The target is a bacterial four helix bundle protein: MSAFQRFEDIEAWQKARELTKAIYALSNDGQFSRDFGLRDQIRRASVSIMSNIAEGFGRGGNKEFIQFLSTAKGSASEVQAQLYVALDAGYINQDQFQKLYSETEATARMIAGLLRYLQNSDFKGAKYK

The starting binder is a nanobody: EVQLLESGGGEVQPGGSLRLSCAASGFTISSYRMSWYRQAPGKQREWVSTITTIGSTHYAESVKGRFTISRDNAKNTLYLQMSSLRAEDTAVYYCARAEPFGFVFDDSLVDVWGQGTLVTVKP

A model of the two together, with the target as the first chain:
Amino acid sequence: MSAFQRFEDIEAWQKARELTKAIYALSNDGQFSRDFGLRDQIRRASVSIMSNIAEGFGRGGNKEFIQFLSTAKGSASEVQAQLYVALDAGYINQDQFQKLYSETEATARMIAGLLRYLQNSDFKGAKYK
Amino acid sequence: EVQLLESGGGEVQPGGSLRLSCAASGFTISSYRMSWYRQAPGKQREWVSTITTIGSTHYAESVKGRFTISRDNAKNTLYLQMSSLRAEDTAVYYCARAEPFGFVFDDSLVDVWGQGTLVTVKP
């Protein structure tokens, strides 16, 4: 099999990309788009998930990948916290909140699965570098 | 109890078409990365196609444009539509389930394999 090992082929990264698209769409409308503080915070947190997965992969070592994935997981928690703020401020409704909260949780679970896999690997780093 | 059961294999002429099915039980296919692999006699198993949890589709270069992966979440069934078949497509085709966090073509993350269905393309 001819396979490219690129961060774009990591499913957790793909999921984070879809989440970020949704966060940008959500925060570009109505009252949410005019709260520059919250809008910018949640956008940065969602982009941080993507960026940390990509950078961790690109650094080439399992130990570094684990560190960056842990940071990415933390950024997912930030997105979830900030979704509560958007909900309480009336910028998003319950359906929008629950959908994105669940998508963020699914992303975090994928990151956690990859973390567990890397932490338990007998040949740390070899699979992805 | 998690199981994958392939069907739809058989003999076809070059240029012909087949549709493979993979009935899944014991889990919801939309929650996992679902893939097709194939193994020709005497060769290593190779990745063919993947559909991800978000529904994106990926194909090996050798089958791109000829094969289409899809799923029916209501029937919990994965499909591979094969067209413009060639002799080199002759293989046992396997359905596979994997955790959705690694590379889409990484078979080390596969935790459930089907038993396979034989596709033979005759001259």
């Amino acid at each position: 099999m001819s396979a490219f090992q690129r961060f774009e082929d990591i499913e957790a990264w793909q999921k984070a990309r879809e989440l970020t698209k949704a966060i940008y769409a959500l925060s570009n409308d109505g009252q949410f788009s005019r709260d520059f503080g919250l809008r910018d915070q949640i956008r940065r947190a969602s982009v941080s998930i993507m960026s940390n997965i990509a950078e961790g992969f690109g650094r080439g070592g399992n130990k570094e990948f684990i560190q960056f994935l842990s940071t990415a997981k933390g950024s997912a928690s930030e997105v979830q916290a900030q979704l509560y703020v958007a909900l309480d401020a009336g910028y998003i409704n319950q359906d929008q909140f629950q959908k994105l909260y669940s998508e963020t949780e699914a992303t975090a679970r994928m990151i956690a699965g990859l973390l567990r896999y890397l932490q338990n690997s007998d040949f740390k780093g070899a699979k992805y570098k | 109890e998690v199981q994958l059961l392939e069907s739809g294999g058989g003999e076809v002429q070059p240029g012909g078409s087949l549709r493979l099915s993979c009935a899944a039980s014991g889990f919801t296919i939309s929650s996992y990365r679902m893939s097709w692999y194939r193994q020709a006699p005497g060769k290593q198993r190779e990745w063919v196609s993947t559909i991800t949890t978000i529904g994106s589709t990926h194909y090996a270069e050798s089958v791109k444009g000829r094969f289409t992966i899809s799923r029916d979440n209501a029937k919990n069934t994965l499909y591979l539509q094969m067209s413009s078949l060639r002799a080199e497509d002759t293989a046992v085709y396997y359905c596979a389930r994997a955790e959705p966090f690694g590379f889409v073509f990484d078979d080390s993350l596969v935790d459930v394999w089907g038993q396979g269905t034989l596709v033979t393309v005759k001259p």

Numbering is sequential along each chain, without an antibody scheme. All structures and effects here are predicted; none is measured.

The site includes helical target residues D9, E11, Q14, M110, G113, L114 and Y117, plus loop residues such as F4 and I10. Initially, the binder's CDR2 lies near target E11 and Q14, while CDR3 spans the site and reaches target K127 and Y128. Every swap is in the binder.

## Step 1: F103L + V104P

Introduced into this binder, F103L + V104P is a predicted setback. In CDR3, F103 rests against target I10, F57 and Y128, among others, while V104 shares a backbone hydrogen bond with target D9. Proline lacks an amide hydrogen and could disrupt that pairing, but the variant cannot be placed reliably.

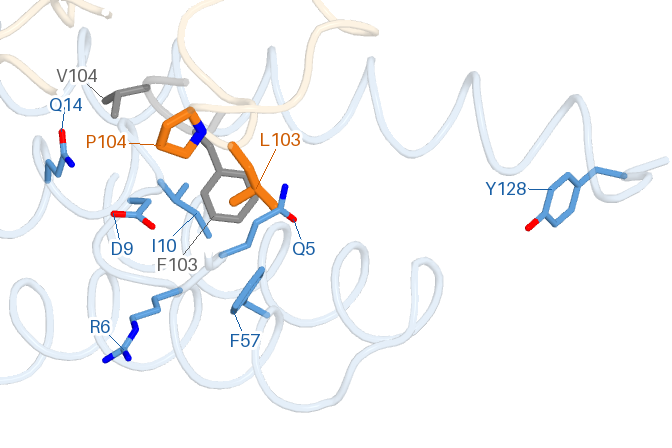
F103L + V104P near target D9, I10 and F57, with old side chains gray, new ones orange and target residues blue. Dashes in these pictures mark polar contacts in a single prediction; the description keeps to bonds found in a majority of the models.

## Step 2: H58T + F103K

As a variant of the running best, H58T + F103K is expected to bind more weakly. Binder H58, in CDR2, only grazes target Q14, whereas F103 has several hydrophobic neighbours. A charge among them may be costly, though the pose is uncertain and neither swap is isolated.

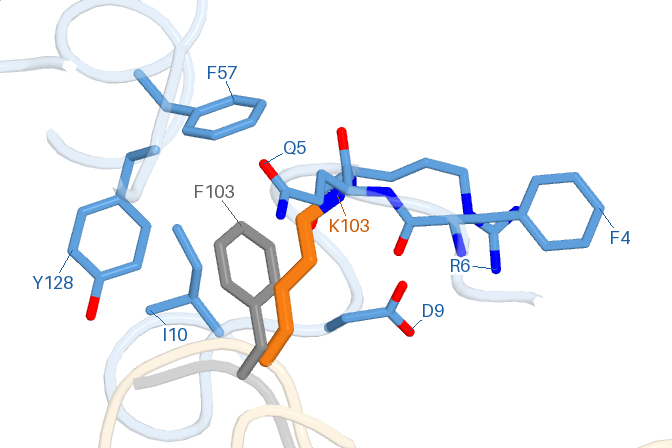
F103K, overlaid on the earlier pose, near target I10, F57 and Y128.

## Step 3: R33N

Consider R33N: predicted affinity falls. This CDR1 arginine only brushes target E11, and no dependable pose emerges, so contacts explain little. Losing a positive charge near that glutamate may matter.

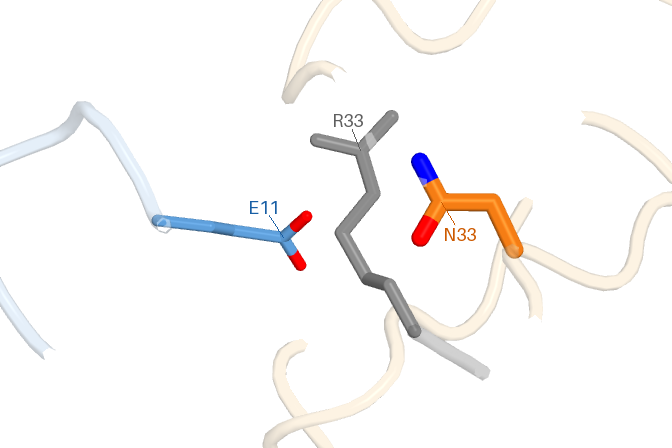
R33N beside target E11.

## Step 4: F101Y + V104P

The F101Y + V104P variant is modelled as a weaker binder, with an unsettled pose. Binder F101 lies against target M110, G113, L114 and Y117. A hydroxyl may suit that largely nonpolar patch poorly, and proline again threatens the backbone bond to target D9.

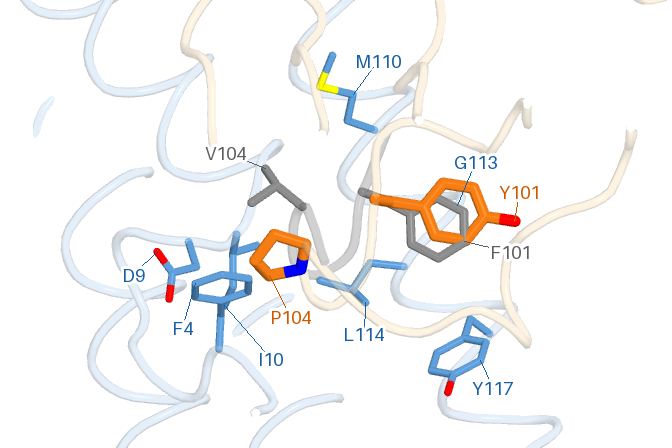
F101Y + V104P near target D9, M110 and Y117.

## Step 5: F103Y + S108F

F103Y + S108F sets predicted binding back. It enlarges the ring beside target I10 and F57 and removes the serine hydroxyl that bonds to target K127. Either could hurt; the new contacts are unresolved.

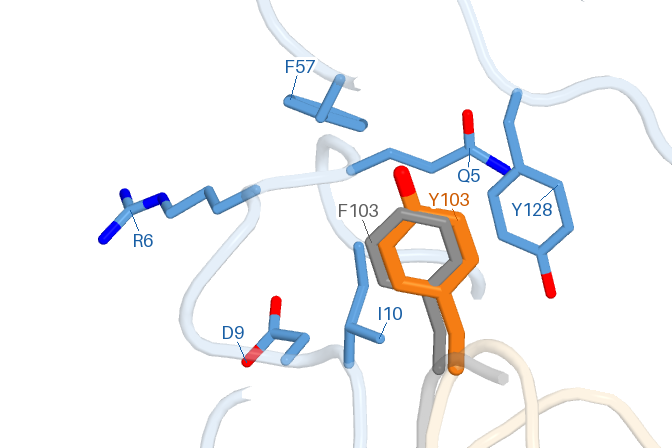
F103Y near target I10, F57 and Y128.

## Step 6: F103L

F103L alone is a stronger binder in the prediction and becomes the running best. Leucine keeps the ring's neighbours and adds a hydrogen bond from its backbone to target Y128. Binder V104 gains packing against target D9, while binder D106 loses its packing against target K127. The smaller hydrophobe probably fits better, which implicates proline in step 1.

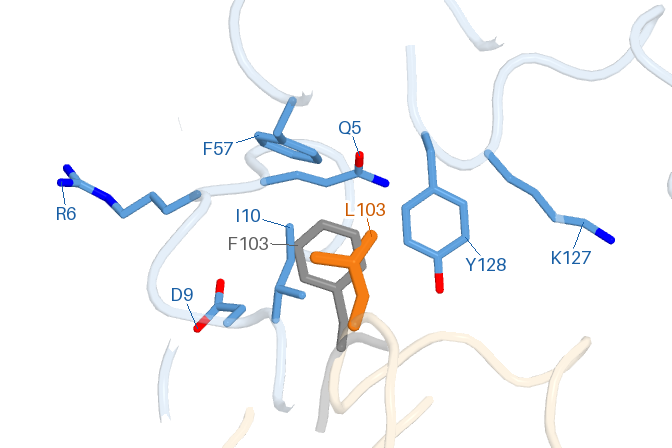
F103L among target D9, I10, F57 and Y128.

## Step 7: P100A + F101L

With P100A + F101L, computed affinity drops sharply. Both original residues touch target M110, and binder F101 also pairs with the backbone of target A12. The swaps may loosen CDR3 and reduce its hydrophobic cover, although no trustworthy pose confirms this.

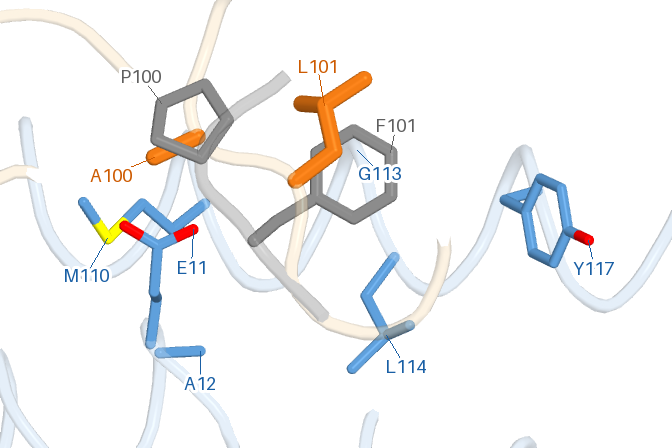
P100A + F101L near target A12, M110 and L114.

## Step 8: G102P + L103V

Modelled with the target, G102P + L103V appears much weaker and has no clear placement. Proline cannot donate a backbone hydrogen bond, endangering binder G102's pairing with target E11. The shorter valine may also fall short of target I10 and F57.

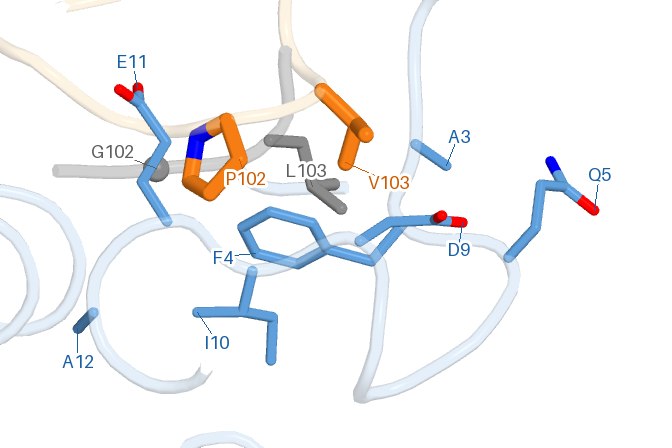
G102P + L103V near target D9, I10 and E11.

## Step 9: I54S + V104N

I54S + V104N is a predicted improvement and is carried forward. Binder position 54 trades packing against target Q14 for a hydrogen bond, while binder S56 and H58 lose theirs to that glutamine. Binder N104 gives up the backbone bond to target D9 and only skims target A3, F4 and Y117.

The pose shifts. Binder L103 now pairs with target F4's backbone and contacts target L114, which binder F101 leaves, and binder P100 meets target E11. The gain may come from this reseating; neither swap can be credited alone.

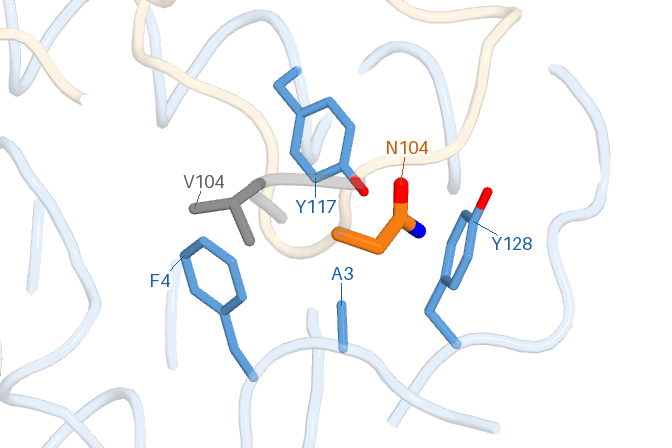
V104N, with the old binder overlaid on the new pose, near target A3, F4 and Y117.

## Step 10: R33N + N104L

Against the running best, R33N + N104L is predicted to bind far more weakly. Binder R33 now forms a salt bridge with target E11, which asparagine cannot replace. That is a plausible cause, but with the pose undetermined, leucine at the lightly engaged position 104 may contribute.

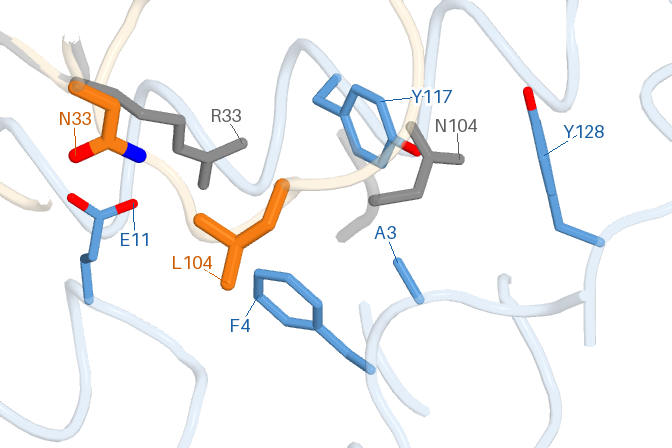
R33N + N104L, overlaid on the earlier pose, near target F4, E11 and Y117.

## Step 11: F101L + F105V

Take F101L + F105V: expected affinity is greatly lowered. Binder F101 covers target M110 and G113, and binder F105 leans on target F4. Smaller aliphatic groups probably cover these surfaces less well, though their placement is unknown.

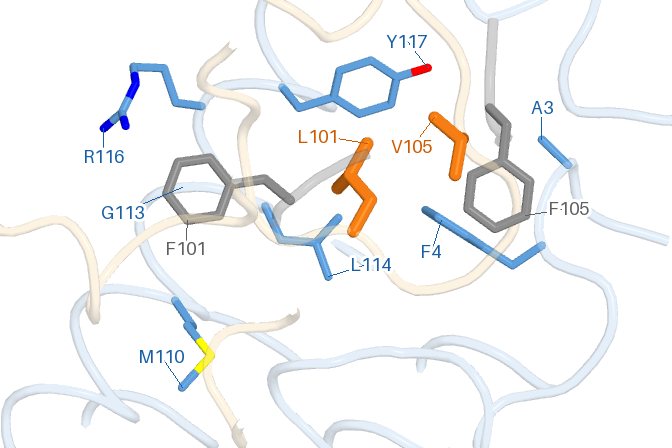
F101L + F105V near target F4, M110 and G113.

## Step 12: T52S

The T52S variant is modelled as stronger and is kept. Serine still sits against target E11, and binder S56 regains its hydrogen bond to target Q14. Removing a methyl group may let CDR2 settle onto this polar surface.

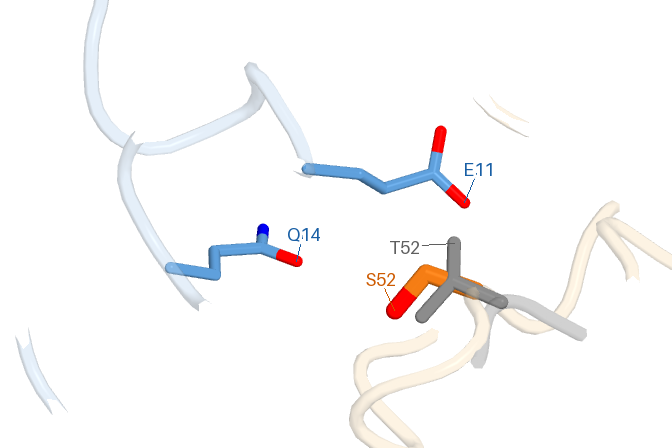
T52S beside target E11 and Q14.

## Step 13: P100K + L109N

P100K + L109N is a large predicted setback, leaving no convincing pose. Binder P100 fits against target E11 and M110, and binder L109 against target Y117. Lysine might attract the glutamate, but losing proline's rigidity or either residue's packing could outweigh that.

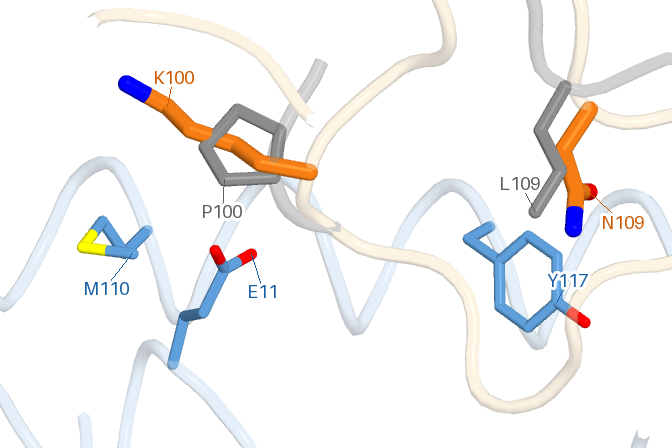
P100K + L109N near target E11, M110 and Y117.

## Step 14: F105N

F105N gives a far weaker computed binder. A small polar amide replaces the ring that meets target F4. The variant's contacts are uncertain, but this single swap suggests that the hydrophobic packing matters.

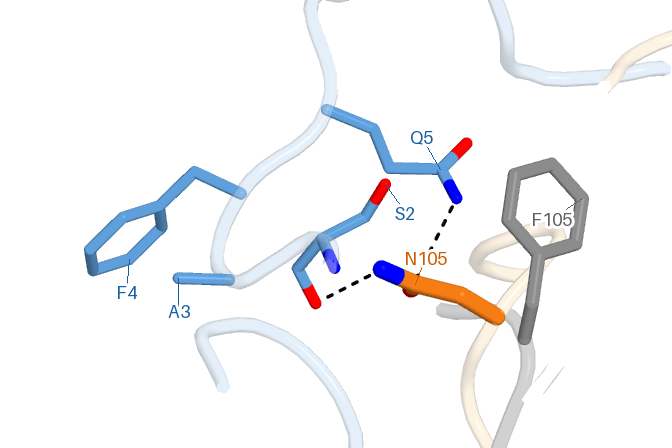
F105N near target A3, F4 and Q5.

## Step 15: H58Y + L109D

Consider H58Y + L109D: predicted affinity rises, and both swaps are kept. Tyrosine retains histidine's packing against target D9 and adds hydrogen bonds to target D9 and Q14. Binder T53 gains one to target E11.

In exchange, binder S54 and S56 lose their bonds to target Q14. Target Y117 loses a bond from binder L103's backbone and scarcely meets the new aspartate. Tyrosine's reach plausibly offsets these losses, though it is not tested alone.

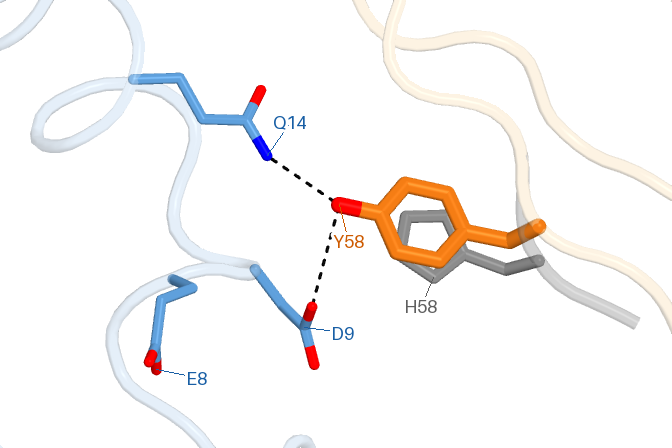
H58Y near target E8, D9 and Q14.

## Step 16: S56D

In the model, S56D binds much more weakly and lacks a reliable pose. Binder S56 hardly touches target Q14, so lost contacts do not explain it. Repulsion from the acidic target surface around D9 and E11 is one possibility.

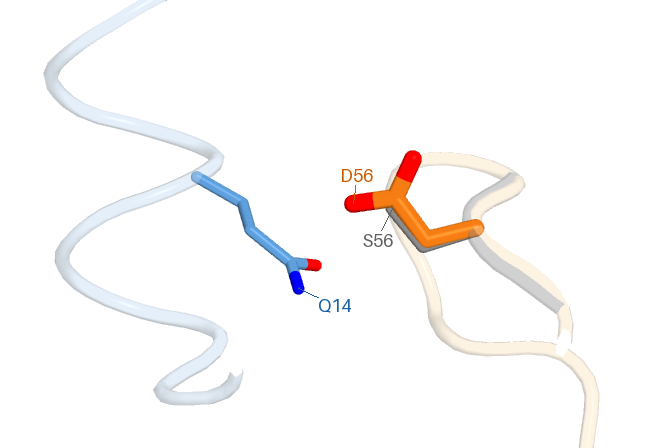
S56D, overlaid on the earlier pose, beside target Q14.

## Step 17: D109F

D109F is a setback for predicted binding. Phenylalanine restores packing against target Y117, and binder S54 gains a hydrogen bond to target E18. These added contacts leave the decline unexplained.

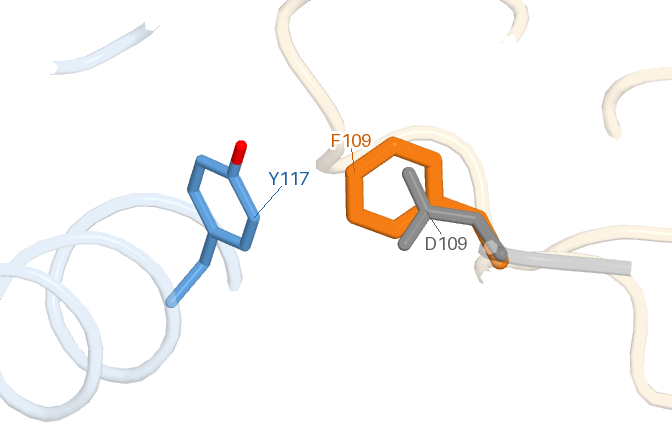
D109F beside target Y117.

## What the predictions favor

The best design comes from step 15 and carries T52S + I54S + H58Y + F103L + V104N + L109D. Its interface is confidently modelled, and it is predicted to bind far better than the start.

Its sequence is: EVQLLESGGGEVQPGGSLRLSCAASGFTISSYRMSWYRQAPGKQREWVSTISTSGSTYYAESVKGRFTISRDNAKNTLYLQMSSLRAEDTAVYYCARAEPFGLNFDDSDVDVWGQGTLVTVKP

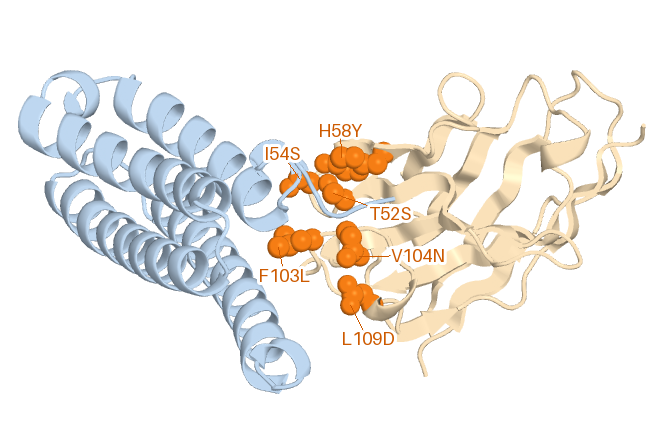
The final complex, with the target pale blue, the binder pale orange and changed side chains as orange spheres.

The predictions favor a hydrophobic CDR3: P100 and aromatic F101 over target M110, leucine at 103 against target F4, L114 and Y117, and aromatic F105 against target M1 and F4. Framework W47 also covers target M1.

Around target D9, E11 and Q14, they favor polar partners: positive R33 for the salt bridge, a small serine at 52, and T53 and Y58 for hydrogen bonds.

They disfavor asparagine at binder positions 33 or 105, aspartate at 56, phenylalanine at 109 and, in the early pose, proline at 104. Replacing binder P100, F101 or G102 also looks risky, although that evidence comes only from paired swaps.